The site on this bacterial protein-tyrosine-phosphatase mixes two kinds of chemistry. The rings of its H9, H52, Y53, W125 and Y126 offer surfaces to cover, while its acidic D45, E46, E91 and D123 need water or polar partners. A binder has to bury the rings without stranding the charges.

Target sequence: MKKILFVCHGNICRSPMAEFVMKALVQEAGRADEISVTSKAMHTDEIGSDTHYGTREVLRVHGIPFTKRSAALMQRSDYDTYDYIVGMDRENMRDLDRLTGGDPAGKTYKLLSFIGERRDVADPWYTGDFETTYRDVNAGCRALLAQICGENSGNA

Starting design, a 64-residue minibinder: SEEERRRFIENLRRIHERNVREEPRSEEEINRMIPRIRRYLEERYGFRLEDIYFEDGRFHFIFR

In silico complex, binder last:
Amino acid sequence: MKKILFVCHGNICRSPMAEFVMKALVQEAGRADEISVTSKAMHTDEIGSDTHYGTREVLRVHGIPFTKRSAALMQRSDYDTYDYIVGMDRENMRDLDRLTGGDPAGKTYKLLSFIGERRDVADPWYTGDFETTYRDVNAGCRALLAQICGENSGNA
Amino acid sequence: SEEERRRFIENLRRIHERNVREEPRSEEEINRMIPRIRRYLEERYGFRLEDIYFEDGRFHFIFR
Repeated sequence: MKKILFVCHGNICRSPMAEFVMKALVQEAGRADEISVTSKAMHTDEIGSDTHYGTREVLRVHGIPFTKRSAALMQRSDYDTYDYIVGMDRENMRDLDRLTGGDPAGKTYKLLSFIGERRDVADPWYTGDFETTYRDVNAGCRALLAQICGENSGNA
Repeated sequence: SEEERRRFIENLRRIHERNVREEPRSEEEINRMIPRIRRYLEERYGFRLEDIYFEDGRFHFIFR
């Protein structure tokens, strides 16, 4: 079982979007018994809140199922639990570095690195543009899934 | 230009007012939003803000 954790600042916009997109991709690939997906926050701002209205709308528009869930803070113990810990932007990667003591197991990633890019997934909490964020999240998630399922996943 | 800055601030105001309207928040929760919005404007765009406050369903931006 490969365990994936997506993180963002508040766990209401980007990381729940990635969670639900990846769950749908995993189901579509027939890998739901092999890959589990969740998401958490790096900060306490939104703890307890459901997925943001804008994220729910964009998921609905693209036909991606989602369920009610509550924003939860990533704990240090989560580092031992998950195989892939994926942030959205440079701030998330700094937060992860701080929380994990420098990522000694080498399992934290920025999402768009899976498509070979150094840029961030934009935060629609500020931009208002959930569609652009969705397309980047979808591209990154598809590449991550391909890596997990492909000839190089699991051989590291 | 000053007109482009005004439109940008108005757009950002509308986004955050919609967020509060669509996901109702306590006064304490709204007050936690303000430092985050301030940091975004100051650090990313270089605005100099004297104050930001939320009153009667509106975000108010006071520039220096």

The binder meets the site with two helices and the loop between them. All structures here are computed, and each change in binding is a model's prediction for that interface rather than a measurement. Every mutant is built on the current lead, at first the starting design, and compared with it.

## Mutant 1

R25Y+I37W is predicted to impair binding. In the current lead, the binder's loop residue R25 forms a salt bridge with target E46, and I37 on helix 2 rests against target W125. Tyrosine gives up the charge and tryptophan may crowd the ring, but the mutant cannot be placed reliably, so both explanations are inferences.

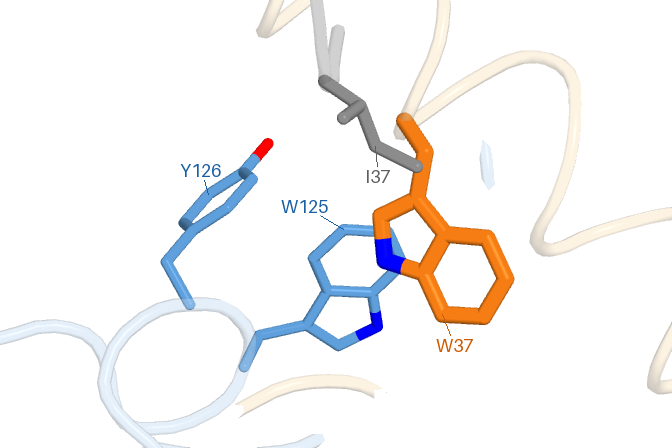
I37W near target W125 and Y126, with the old side chain in gray, the new one in orange and target residues in blue. The close-ups each come from a single predicted structure, whose polar contacts are dashed; the discussion ignores those that don't recur across predictions.

## Mutant 2

E23R+R32L+R36H is expected to reduce affinity. The binder's E23, in the loop, pairs with target R56, which an arginine could repel. On helix 2, R32 only grazes target D45, but R36 lies against target H9, W125 and Y126, pairs with D123 and hydrogen-bonds to Y126. Histidine probably lacks the reach and charge for that job, though the new contacts are uncertain.

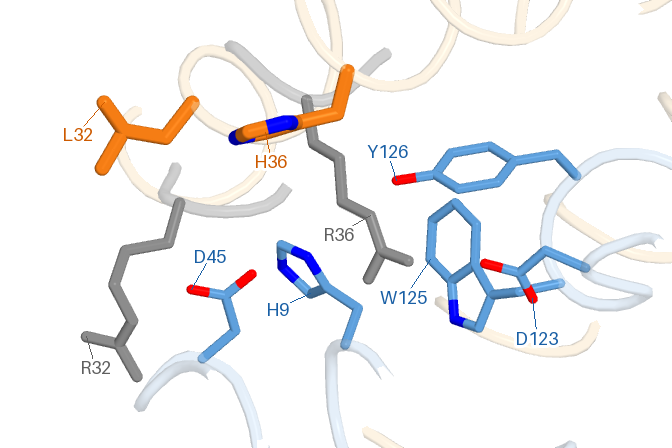
R36H and R32L among target H9, D45, D123, W125 and Y126.

## Mutant 3

The prediction for R32N+R36A is that it is damaging. Two positive charges leave helix 2 near target D45 and D123, and alanine has little surface to offer the rings. No dependable binding mode emerges. R36 had much more contact to lose, although this pair does not isolate it.

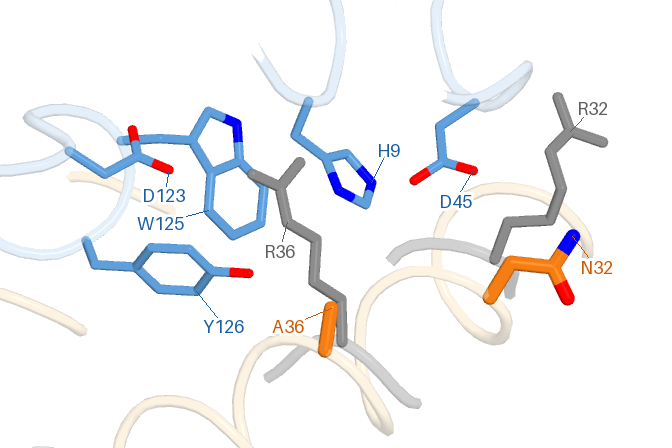
R36A and R32N with target H9, D45, D123, W125 and Y126.

## Mutant 4

E23Q alone is predicted to impair binding, and it leaves the binder's placement unresolved. Glutamine keeps the shape of glutamate without its charge, so it likely forfeits the salt bridge to target R56 and adds nothing in exchange.

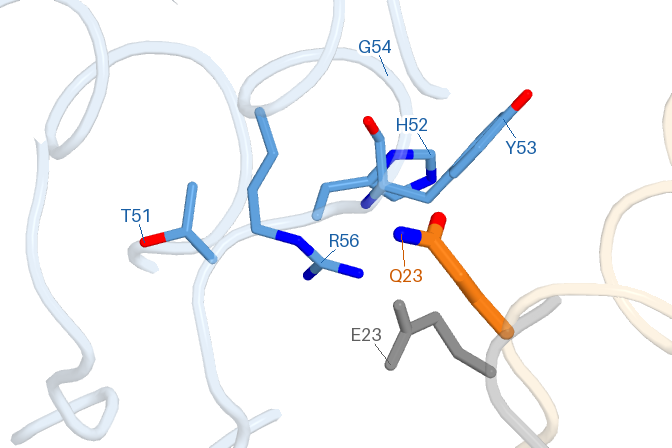
E23Q laid onto the earlier design's pose, near target H52, Y53 and R56.

## Mutant 5

N19Q+E23M+P35R is expected to enhance affinity. On helix 1, the longer Q19 keeps the hydrogen bond to target H52 and also reaches target W125. M23 trades the salt bridge for contact with target Y53, suggesting that a flexible nonpolar chain can compensate where glutamine could not. Position 35 on helix 2 makes no lasting target contact either way, though removing proline may steady the helix. The credit cannot be divided, and all three mutations enter the current lead.

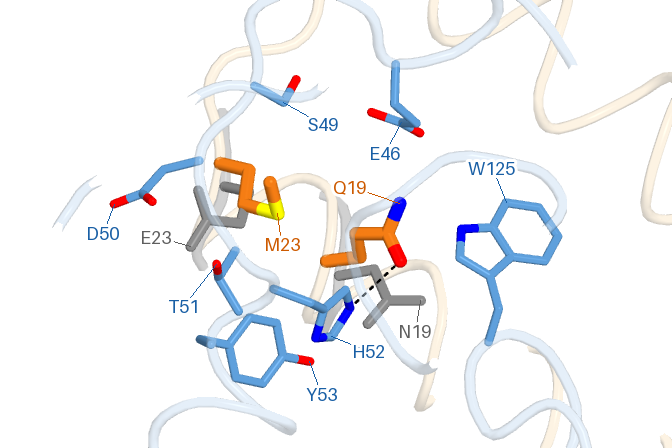
E23M and N19Q beside target H52, Y53 and W125.

## Mutant 6

A large drop in affinity is expected for R36M+Y40F. In the current lead, binder R36 touches target H9 and W125 and pairs with both D45 and D123, while Y40 on helix 2 lies against target Y126. The replacements keep nonpolar bulk but remove a charge and a hydroxyl. With no trustworthy pose, either loss could be responsible.

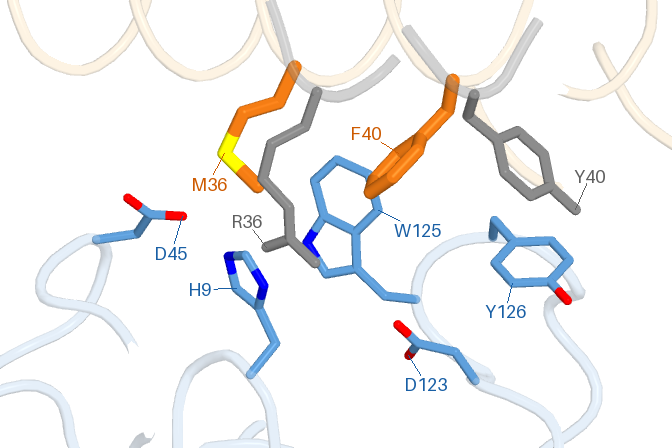
R36M and Y40F with target H9, D45, D123, W125 and Y126.

## Mutant 7

I37V+Y40F is predicted to be severely damaging. The binder loses only a methyl group from the side chain facing target W125 and a hydroxyl from the one facing target Y126, yet its position becomes uncertain. The fit may be very close here, but the old contacts do not explain so large an effect.

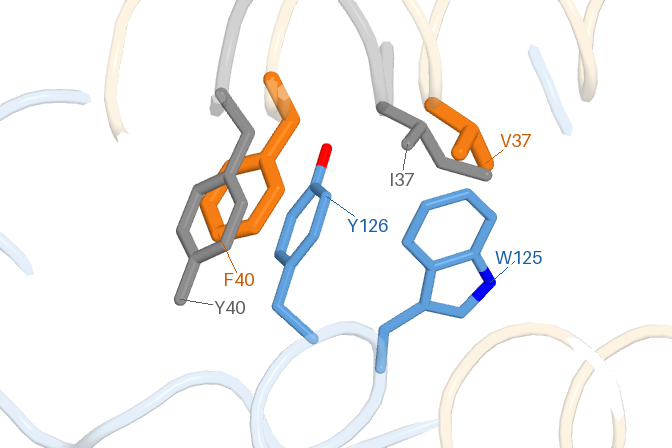
I37V and Y40F opposite target W125 and Y126.

## Mutant 8

M23I is expected to reduce affinity. The binder's loop residue now touches target S49 instead of Y53, and Q19 loses its hydrogen bond to target H52, though it lies against that ring. Being nonpolar seems insufficient at position 23: the shorter, branched isoleucine apparently cannot reproduce methionine's reach.

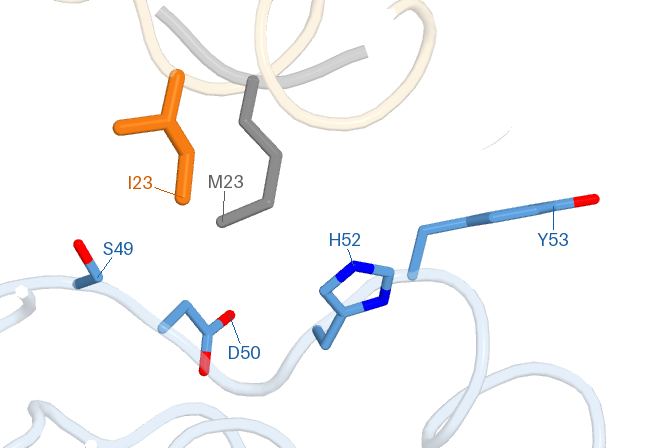
M23I near target S49, H52 and Y53.

## Mutant 9

Binding is predicted to be impaired by E22T. The binder's E22, on helix 1, rests against target Y53, whereas T22 has no persistent partner. Q19 gains contact with target H52, but this does not make up the difference. Glutamate's length probably lets it cover the tyrosine.

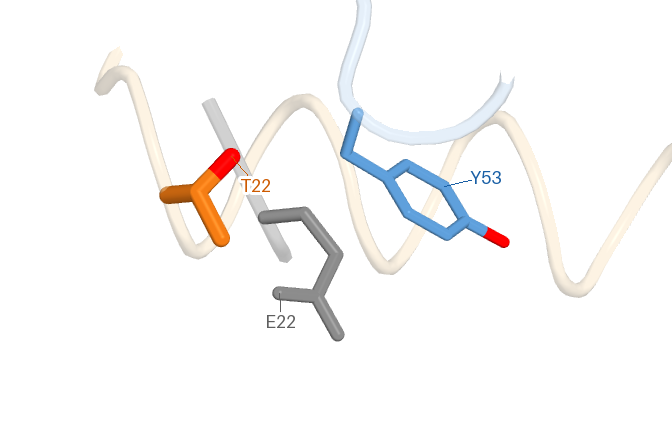
E22T next to target Y53.

## Mutant 10

R32K+M33T+R39Y is predicted to impair binding sharply, with no reliable complex to inspect. Of these helix 2 residues, R32 skims target D45, R39 has no regular partner, and M33 lies against target W125. Replacing that long nonpolar chain with a short polar one is the most plausible cause.

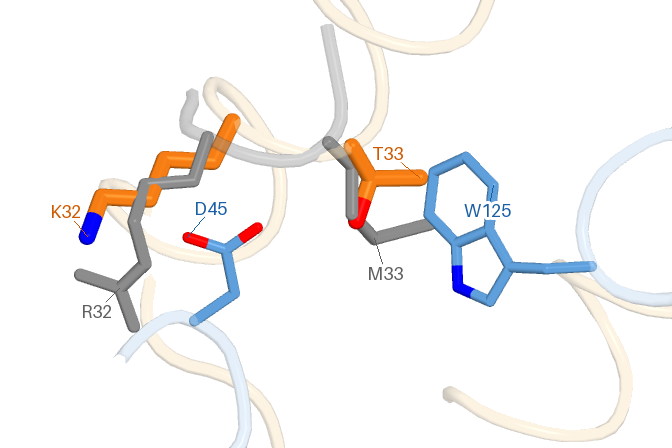
R32K and M33T near target D45 and W125.

## Mutant 11

Q19M+Y40H is expected to reduce affinity greatly. Methionine cannot reproduce the hydrogen bond from the binder's Q19 amide to target H52, and histidine offers target Y126 a smaller, more polar ring. Both helices change and the resulting pose is doubtful, so the effects cannot be separated.

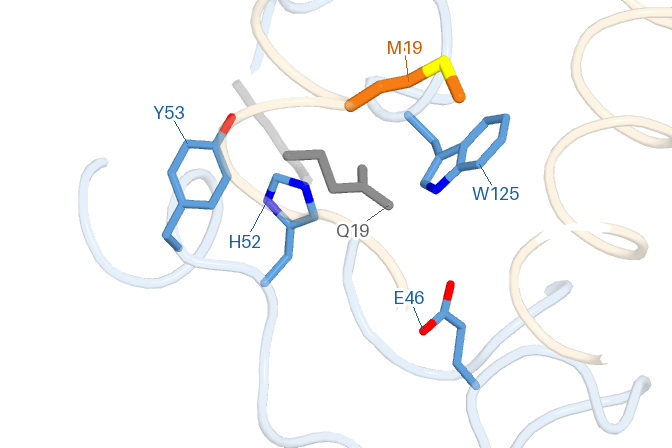
Q19M laid onto the earlier design's pose, among target E46, H52, Y53 and W125.

## Mutant 12

H16A+Y45R is predicted to be strongly advantageous. On helix 1, H16 touches target W125 and hydrogen-bonds to its backbone, while A16 makes no sustained contact. Position 45 on helix 2 has no steady partner before or after. The gains appear elsewhere: binder Q19 settles against target H52, and binder R44 forms a salt bridge with target E91. A smaller residue 16 may let the helices seat better, or the added positive charge may suit the acidic surface. Both mutations join the current lead.

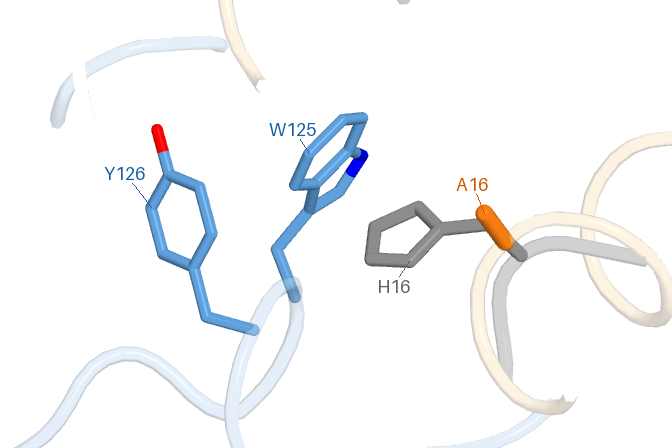
H16A beside target W125 and Y126.

## Mutant 13

For R18T+E22D, the expectation is a steep reduction in affinity. Both helix 1 residues lie against target Y53, and both are shortened. The mutant's contacts cannot be established, but since aspartate keeps the charge at position 22, the result is consistent with Y53 needing long neighbours.

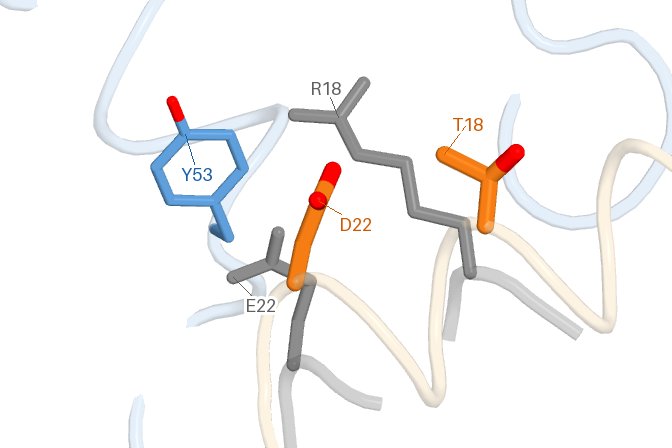
R18T and E22D next to target Y53.

## Mutant 14

N11S+R32K+M33R is predicted to be highly damaging. N11 on helix 1 only brushes target T127. In the current lead, binder R32 hydrogen-bonds to the backbone of target D45, and M33 covers part of target W125. Arginine there would put a charge into a nonpolar contact, but the pose is unresolved and the other two mutations may contribute.

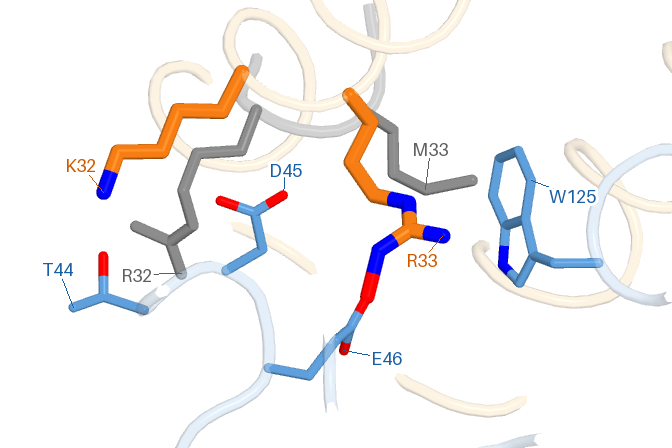
M33R and R32K near target D45, E46 and W125.

## Mutant 15

R36Y by itself is expected to reduce affinity drastically, and no convincing binding mode remains. Tyrosine could in principle meet target H9, W125 and Y126, but it is rigid and cannot form the salt bridge to target D123. This position appears to need arginine's combination of reach, flat surface and charge.

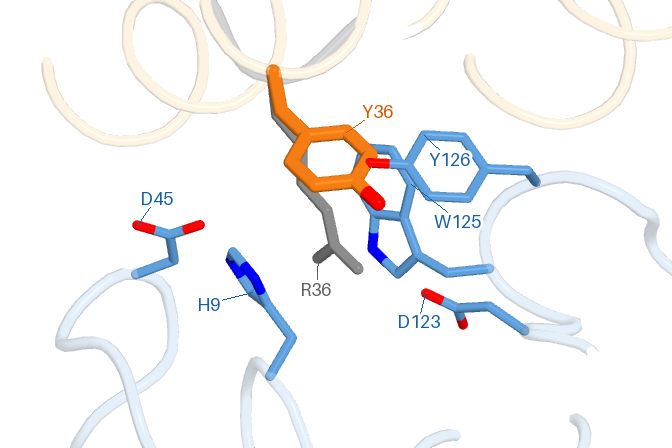
R36Y laid onto the earlier design's pose, among target H9, D45, D123, W125 and Y126.

## Mutant 16

R25N+Y40V is predicted to impair binding heavily. Asparagine removes the binder loop's charge opposite target E46, and valine removes the ring facing target Y126. Either could matter, and the modelled complex is too uncertain to tell them apart.

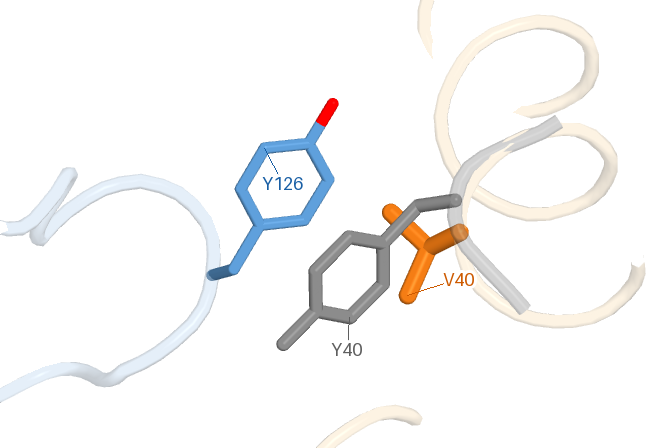
Y40V laid onto the earlier design's pose, facing target Y126.

## Mutant 17

L12F is predicted to improve binding. This helix 1 position touches target Y126 before and after, and binder R32 loses its hydrogen bond to the backbone of target D45. The contacts alone do not explain the gain, though a phenyl ring may cover the tyrosine better than leucine does. L12F joins the current lead.

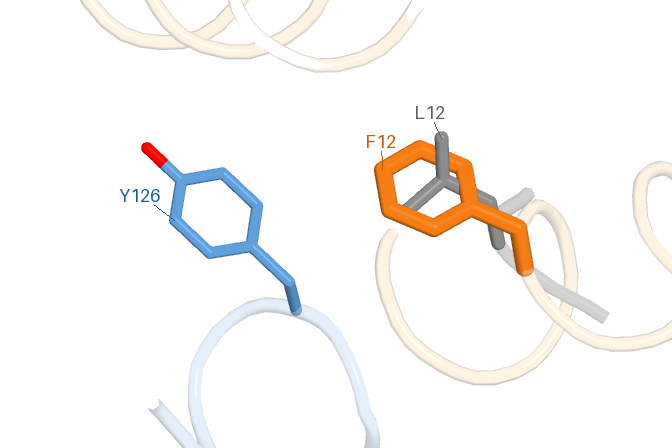
L12F against target Y126.

## The final design

The best design overall is mutant 17, carrying L12F+H16A+N19Q+E23M+P35R+Y45R. Its interface is modelled with confidence, and it is predicted to bind far better than the starting design.

Final sequence: SEEERRRFIENFRRIAERQVREMPRSEEEINRMIRRIRRYLEERRGFRLEDIYFEDGRFHFIFR

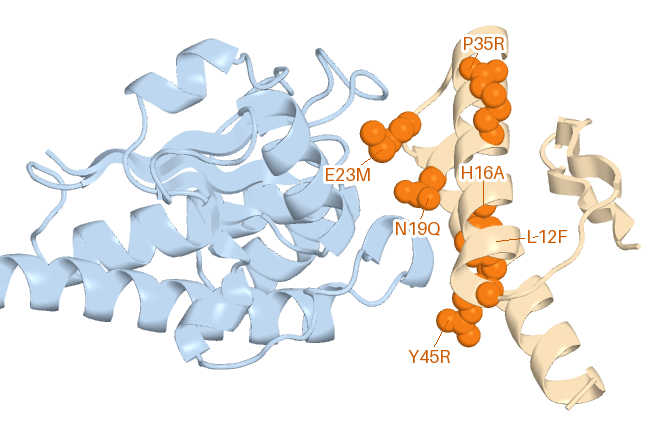
The whole final complex, with the target in pale blue, the binder in pale orange and side chains that differ from the start as orange spheres.

## What this target wants

The predictions favor close coverage of the target's rings. Target Y126 takes aromatic partners, the binder's F12 and Y40, with I15 touching target G128 nearby. Target W125 takes the nonpolar M33 and I37, and target Y53 takes the long chains of R18, E22 and M23.

They also favor polar groups at particular points. Binder Q19 hydrogen-bonds to target H52 and W125 while touching both and Y53. Binder R36 lies among the rings and pairs with target D123, and R25 pairs with target E46. Alanine at binder position 16 and arginine at 45 are favored as a pair, although neither holds the target directly.

The predictions argue against replacing R36, shortening the side chains around target Y53, or putting isoleucine or glutamine at position 23. Changes to R25, M33, I37 and Y40 also look risky, even conservative ones at 37 and 40, but these were only tried in combination, so their individual costs are unknown.